User: The target is a Campylobacterales protein containing the intracellular domain of the magnesium transporter MgtE.

Target sequence: MLDELARDKENDEYIKSFIARHPNTTSRTLVYLLKYDKVEMMGAIAGHANTSPEILELMVRSSDKLYTLFKLAQNPNTPAEALDELSEESDSDEIKLAIAQNPSTSKSTLMNLFDEDDIISIEARKNYDYQQALGH

Starting binder: GEIEIGGVVIVPLVNENGQPEIRIRLKDDDEAYRIVKNDDGTWSVYPPQGDEGETFDEDDLPYVVRRTAWFFKRIARILKEEDENQ

Backbone model:
């Protein structure tokens, strides 16, 4: 039902945005909604638990919106390689902090964040130490 | 004519206002990105159901077309894979 509502091109932006935020919305439906390129909906897709890693990587490489990139940095399903690219290209401390706190961030990316100021370096070291304890 | 690559359809045409236009869409979908030539010689790209578009110089037209097609090609590949796994 949610997929049929998302594919109904007569449904307005509010309905599509509601679908993108709904916890039961499938990966397939979220992929379909990408074509509408609406900022709030893109942020919802970027932060959604069901958005596949392949789509999250696509969004990292295709988005220039800080809000969307921030949501991608927070999503635990965002691939480590995409998080590494985002950490290298971003000037945003909020995005770097989100990457430092992300369980999927690679150890090498976290090590590069050790040189950051304040909370970013602290969180990167905590995440690194946690991953070491798990044997990663 | 119409070009189809990897589940993406690219259609150059002259629209109802007499303007050159390139439409880019998924093969099984009639909603397209529209890349429209403006009267001043610039071009604008509009997402489906979008009422605001990004305007760019004609020198960037090949880049914008390739970027849009690449985006749709990735979407088409992912949708095809998910259909096969249903």
């Amino acid at each position: 039902m949610l997929d049929e509502l998302a594919r109904d091109k007569e449904n307005d932006e509010y309905i599509k945005s509601f679908i993108a935020r709904h916890p039961n919305t499938t990966s397939r439906t979220l992929v379909y909604l990408l074509k509408y390129d609406k900022v709030e909906m893109m942020g919802a897709i970027a932060g959604h638990a069901n958005t596949s890693p392949e789509i999250l990587e696509l969004m990292v490489r295709s988005s220039d919106k800080l809000y969307t990139l921030f949501k991608l940095a927070q999503n635990p399903n965002t691939p480590a390689e995409a998080l590494d690219e985002l950490s290298e290209e971003s000037d945003s401390d909020e995005i770097k902090l989100a990457i430092a706190q992300n369980p999927s961030t690679s150890k090498s990316t976290l090590m590069n964040l050790f040189d950051e100021d304040d909370i970013i370096s602290i969180e990167a070291r905590k995440n690194y130490d946690y991953q070491q304890a798990l044997g990663h | 004519g119409e070009i189809e690559i990897g589940g993406v359809v690219i259609v150059p045409l002259v629209n109802e206002n007499g303007q050159p236009e390139i439409r880019i869409r998924l093969k099984d979908d009639d909603e397209a990105y529209r890349i429209v030539k403006n009267d001043d010689g610039t071009w604008s790209v509009y997402p489906p159901q979008g009422d605001e578009g990004e305007t760019f110089d004609e020198d960037d037209l090949p880049y914008v077309v390739r970027r849009t097609a690449w985006f749709f090609k990735r979407i088409a590949r992912i949708l095809k894979e998910e259909d096969e796994n249903q």

All structures and outcomes here come from comparing computed predictions, not from measurements.

The first step puts glutamate in place of binder Arg74, which lies against target Leu58 and near Arg61. What happens?

Reply: It ranks better and is carried forward. Glutamate keeps the contact with target Leu58, and probably helps by removing the repulsion between two arginines.

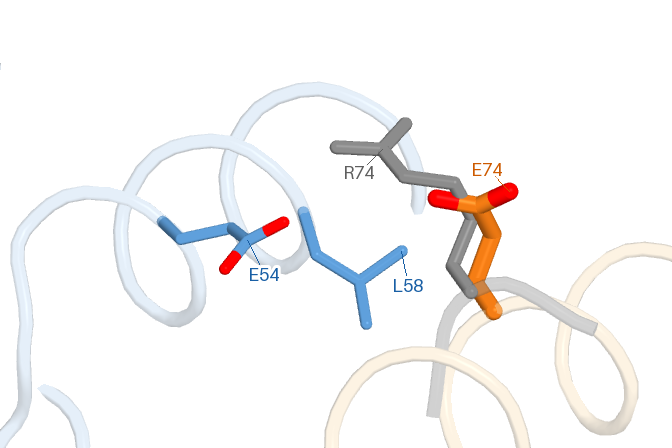
Glutamate (orange) in place of binder Arg74 (gray), with target Glu54 and Leu58 (blue). These views use one predicted model apiece and draw its polar contacts as dashes; the text counts only contacts that most of the models share.

User: Next come aspartate in place of binder Tyr33, tryptophan in place of Pro48 and tyrosine in place of Gln49. Between them, the originals touch target Lys9 and Lys35 through Asp37.

Reply: The set ranks far worse than the best design so far and is dropped. The binder cannot be placed reliably, and no single substitution can be blamed.

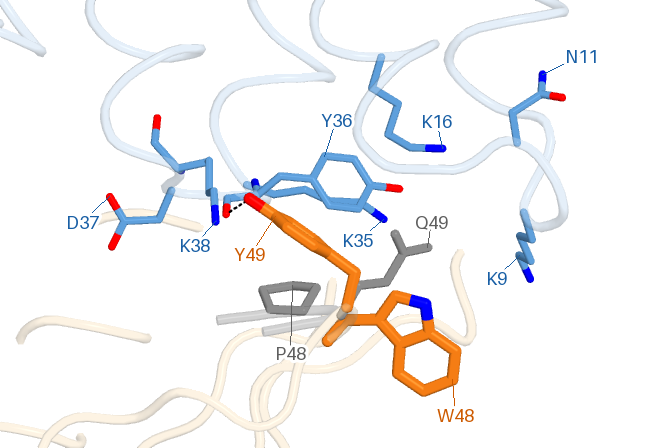
Tryptophan and tyrosine in place of binder Pro48 and Gln49, with target Lys9, Lys35 and Tyr36.

User: What about alanine in place of binder Leu79, which rests on target Arg28, Val31 and Tyr32?

Reply: It is predicted to be harmless but brings no gain, so leucine stays. Alanine reaches only target Arg28, though new contacts from binder Ile78 and Glu82 may compensate.

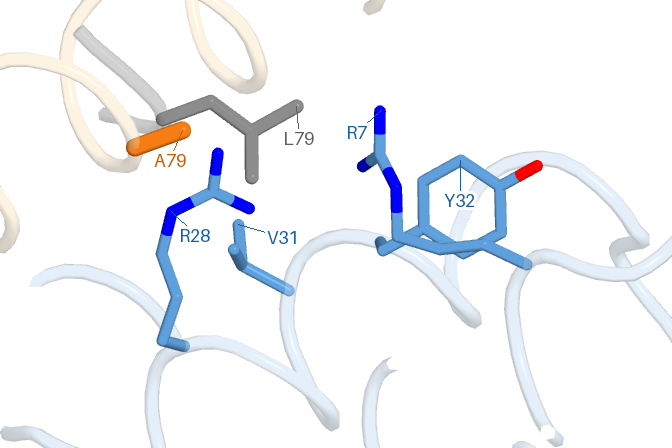
Alanine in place of binder Leu79, with target Arg28, Val31 and Tyr32.

User: Binder Arg67 hydrogen-bonds to target Ser62's backbone, binder Arg77 pairs with target Glu54, and binder Gln86 has no lasting contact. What if tyrosine, glycine and methionine take their respective places?

Reply: That comes out behind. Tyrosine keeps the hydrogen bond and methionine grazes target Arg28, but the salt bridge disappears. Glycine might also loosen the helix, though these effects cannot be separated.

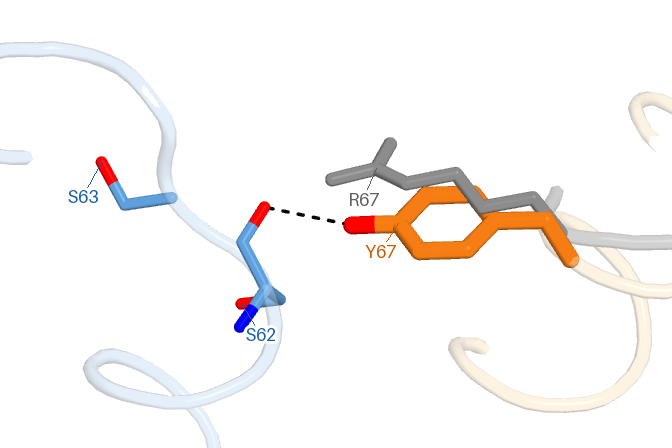
Tyrosine in place of binder Arg67, with target Ser62 and Ser63.

User: Now take arginine in place of binder Glu31, lysine in place of Tyr33 and tyrosine in place of Gln49. The originals meet target Lys9 and Lys35 through Asp37, with the glutamate bridging to Lys35.

Reply: Together they are predicted to weaken binding. The lysine pairs with target Asp37 and the tyrosine meets target Tyr36 and Lys38, but the arginine finds no steady partner. Losing the glutamate's bonds may outweigh those gains.

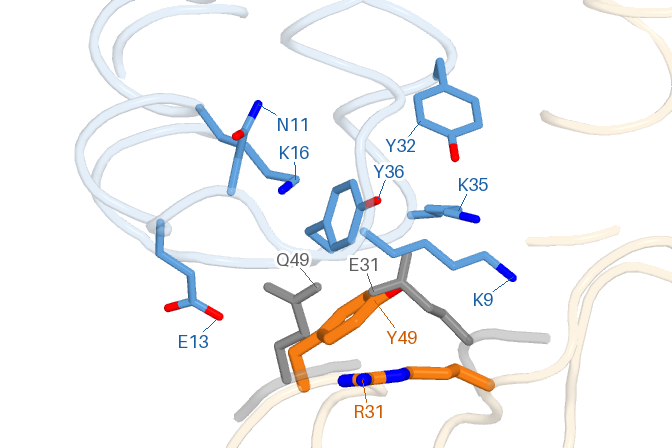
Arginine and tyrosine in place of binder Glu31 and Gln49, with target Lys9, Lys35 and Tyr36.

User: How does glutamate fare in place of binder Asp29, a loop residue that hydrogen-bonds to target Tyr32 and pairs with Lys35?

Reply: It ranks worse. Both interactions survive and a salt bridge to target Arg7 appears, so the contacts do not explain the result.

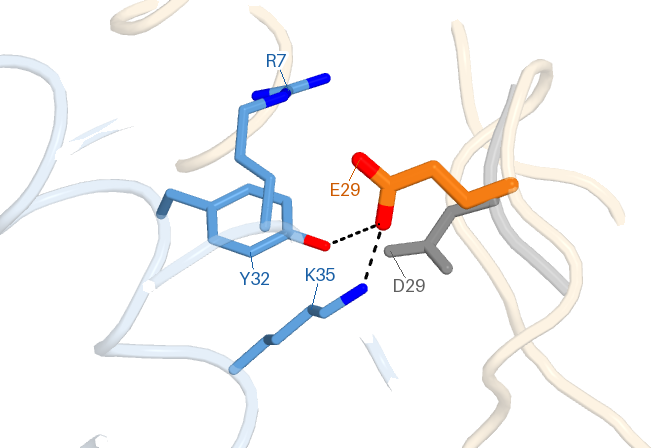
Glutamate in place of binder Asp29, with target Arg7, Tyr32 and Lys35.

User: And leucine in place of Ile78, where the binder's helix meets target Val31, Glu54 and Ile55?

Reply: This is predicted to strengthen binding and is kept. Leucine holds those contacts and adds target Leu58, suggesting that its shape fits better between the target's helices, although binder Arg77 loses its salt bridge.

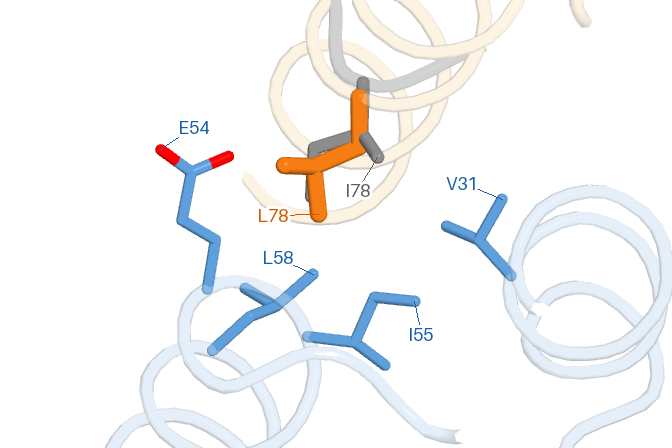
Leucine in place of binder Ile78, with target Val31, Glu54, Ile55 and Leu58.

User: This step puts serine in place of binder Asp29, histidine in place of Glu31 and asparagine in place of Asp83. The first two acids pair with target Lys35, the third with target Arg28.

Reply: It comes out far behind, with no dependable bound arrangement. Removing three acids that face positive charges is a plausible cause, but their individual shares are unknown.

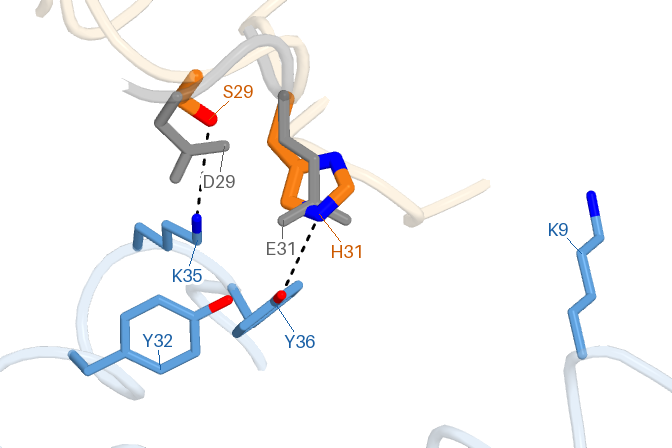
Serine and histidine in place of binder Asp29 and Glu31, with target Lys9, Tyr32, Lys35 and Tyr36.

User: What about just valine in place of binder Glu31, which touches target Lys9, pairs with Lys35 and hydrogen-bonds to Tyr36?

Reply: It is predicted to be very harmful. Valine still touches target Lys35 and Tyr36 but can form neither polar bond, so contact alone seems insufficient.

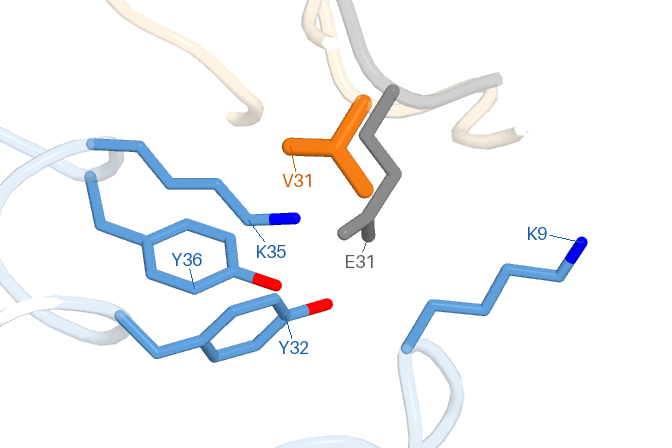
Valine in place of binder Glu31, with target Lys9, Lys35 and Tyr36.

User: Next are valine in place of binder Pro48, glutamine in place of binder Glu54 and valine in place of binder Ile75. The proline touches target Lys35 and Tyr36, the glutamate nothing consistently, and the isoleucine target Leu34 and Lys35.

Reply: The combination ranks far worse, and its position on the target is uncertain. A looser loop or reduced helix packing could be responsible, but neither is tested alone.

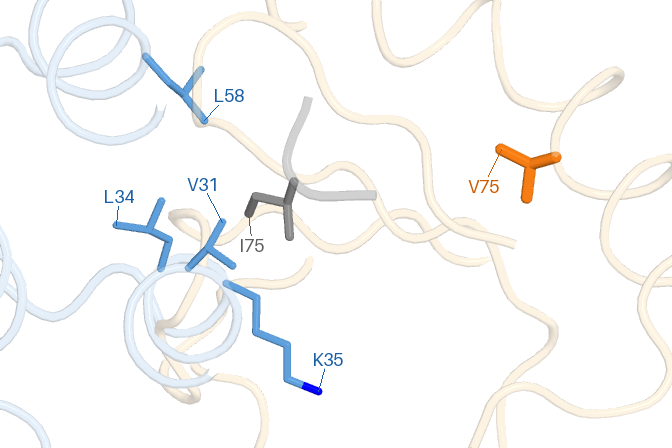
Valine in place of binder Ile75, overlaid on the earlier design's pose, with target Val31, Leu34 and Lys35.

User: What does glutamate do in place of binder Phe72, a helix residue lying against target Lys35?

Reply: It is predicted to weaken binding greatly, leaving no trustworthy model of the complex. Despite the nearby lysine, this position may be too enclosed to accommodate a charge.

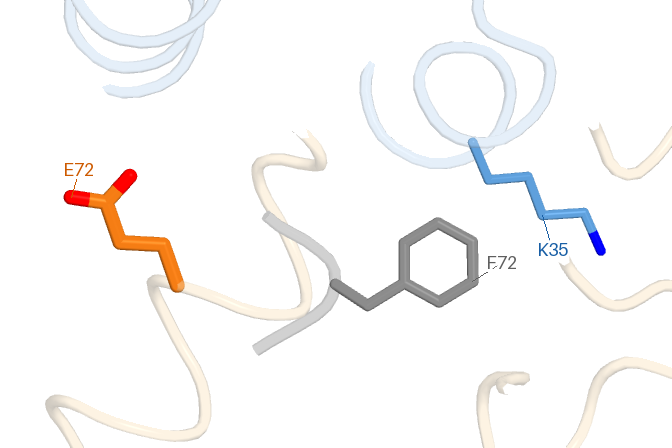
Glutamate in place of binder Phe72, overlaid on the earlier design's pose, with target Lys35.

User: And serine alone in place of binder Asp29, the partner of target Tyr32 and Lys35?

Reply: It comes out far behind. Serine loses both bonds and only brushes target Lys35. Since glutamate also ranks worse here, both aspartate's charge and its length appear to matter.

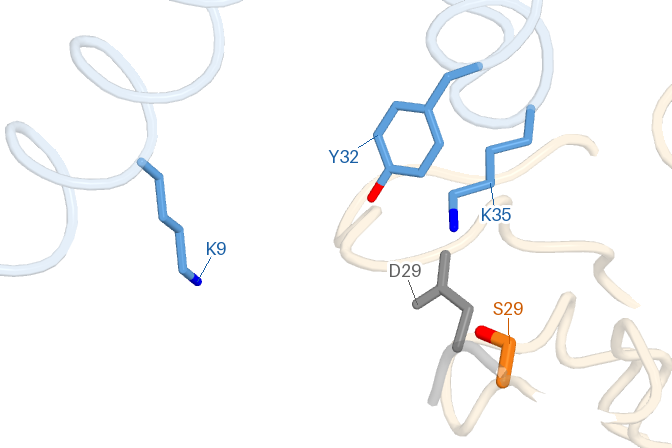
Serine in place of binder Asp29, with target Tyr32 and Lys35.

User: How about leucine in place of binder Phe72, against target Lys35?

Reply: It comes out ahead and joins the best design so far. Leucine hardly reaches target Lys35, while binder Tyr33 shifts its hydrogen bond from target Asp37 to that lysine's backbone. A smaller side chain that remains nonpolar may let its neighbors settle better.

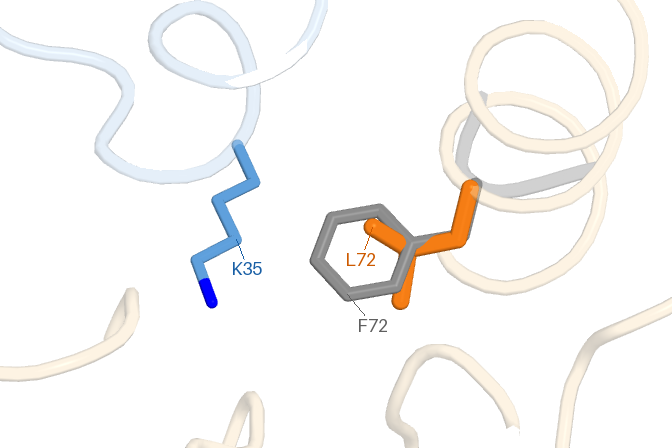
Leucine in place of binder Phe72, with target Lys35.

User: What follows from tyrosine in place of binder Glu31, beside target Lys9, Lys35 and Tyr36?

Reply: The substitution is predicted to be harmful. Tyrosine touches all three and hydrogen-bonds to target Lys9's backbone, which apparently cannot make up for the glutamate's lost bonds.

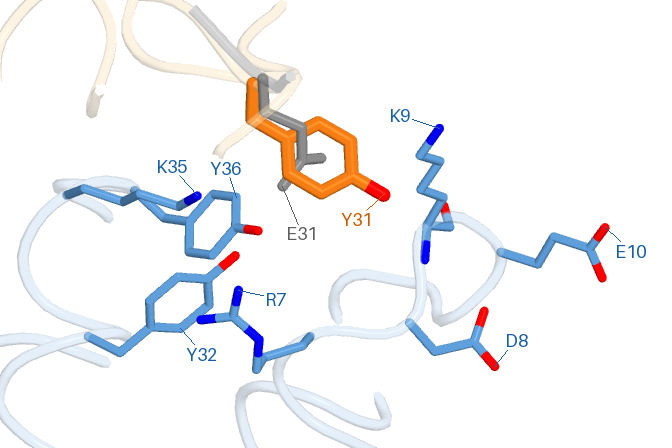
Tyrosine in place of binder Glu31, with target Lys9, Lys35 and Tyr36.

User: And phenylalanine in place of binder Glu31, among those same neighbors?

Reply: It also ranks worse. The ring lies against all three without polar bonds. Every replacement tried here lacks the negative charge, which points to the salt bridge with target Lys35 as important.

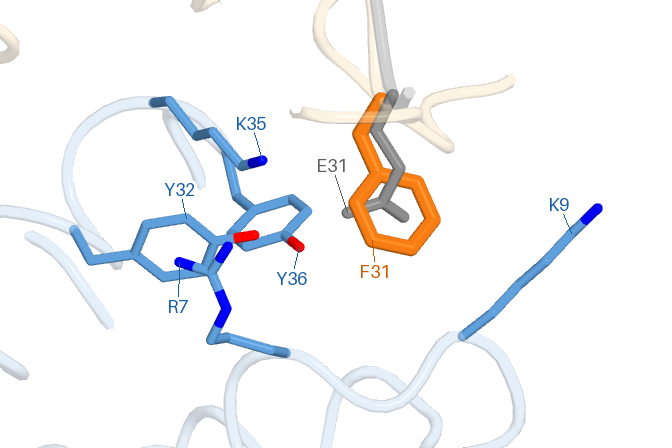
Phenylalanine in place of binder Glu31, with target Lys9, Lys35 and Tyr36.

User: Now consider lysine in place of binder Pro12, leucine in place of Gln49 and glutamate in place of Tyr63. Only the glutamine has steady contacts, with target Tyr36 and the backbone of Lys9.

Reply: The set is predicted to be helpful, and all three are kept. Leucine rests on target Tyr36 without the backbone hydrogen bond, while the other two stay off the interface. Binder Leu26 now meets target Tyr32. Improved packing may contribute, but no one substitution can take the credit.

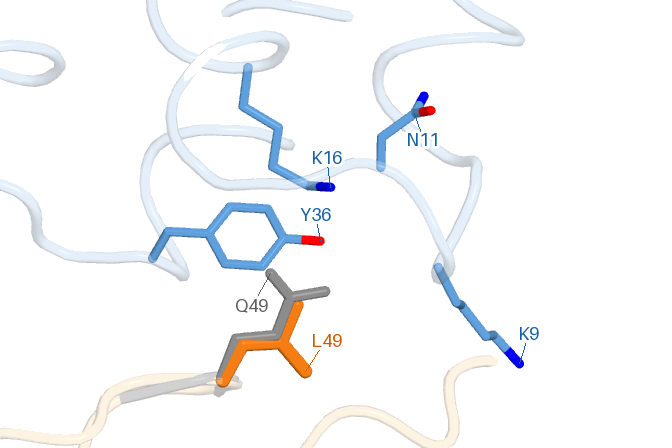
Leucine in place of binder Gln49, with target Lys9 and Tyr36.

User: What about lysine in place of binder Leu79, on target Arg28, Val31 and Tyr32?

Reply: It comes out behind, so leucine remains. Lysine touches only target Val31, and binder Asp29 and Arg67 lose hydrogen bonds. Because alanine is tolerated, the likelier problem is a positive charge beside target Arg28 rather than lost packing.

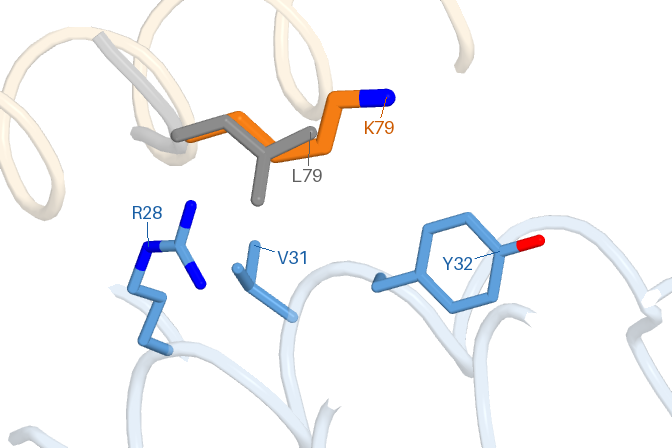
Lysine in place of binder Leu79, with target Arg28, Val31 and Tyr32.

User: Which design is best overall?

Reply: The one carrying Lys12, Leu49, Glu63, Leu72, Glu74 and Leu78. It ranks far better than the start, and its interface is predicted with confidence.

Its sequence is: GEIEIGGVVIVKLVNENGQPEIRIRLKDDDEAYRIVKNDDGTWSVYPPLGDEGETFDEDDLPEVVRRTAWFLKEIARLLKEEDENQ

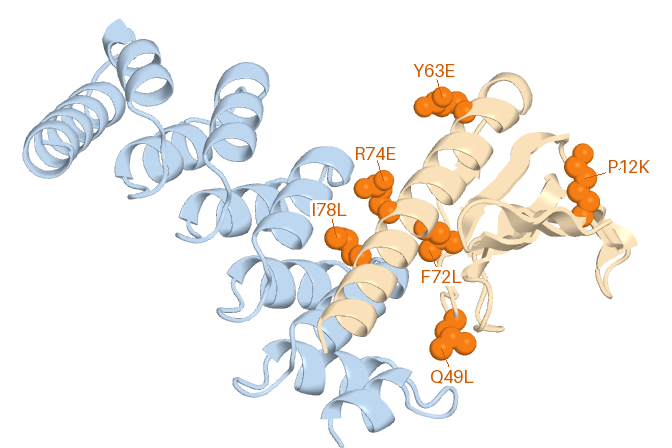
The final complex, with the target pale blue, the binder pale orange and side chains that differ from the start as orange spheres.

User: What does this target want from a binder?

Reply: The predictions favor an acidic loop facing target Lys9, Tyr32, Lys35 and Tyr36. Single substitutions give the clearest support to aspartate at binder position 29 and glutamate at 31.

They also favor a largely nonpolar helix face, with binder Trp70, Phe71, Ile75 and Leu78 covering the patch around target Val31, Leu34 and Leu58. Leucine is preferred over isoleucine at 78 and over phenylalanine at 72, while 79 accepts leucine or alanine. Acids flank this face in the final model, where binder Glu74 pairs with target Arg61 and binder Asp83 with target Arg28.

In the binder, the predictions disfavor removing either key loop acid, lengthening Asp29, putting a negative charge at 72, or placing a positive one at 74 or 79, near the target's arginines.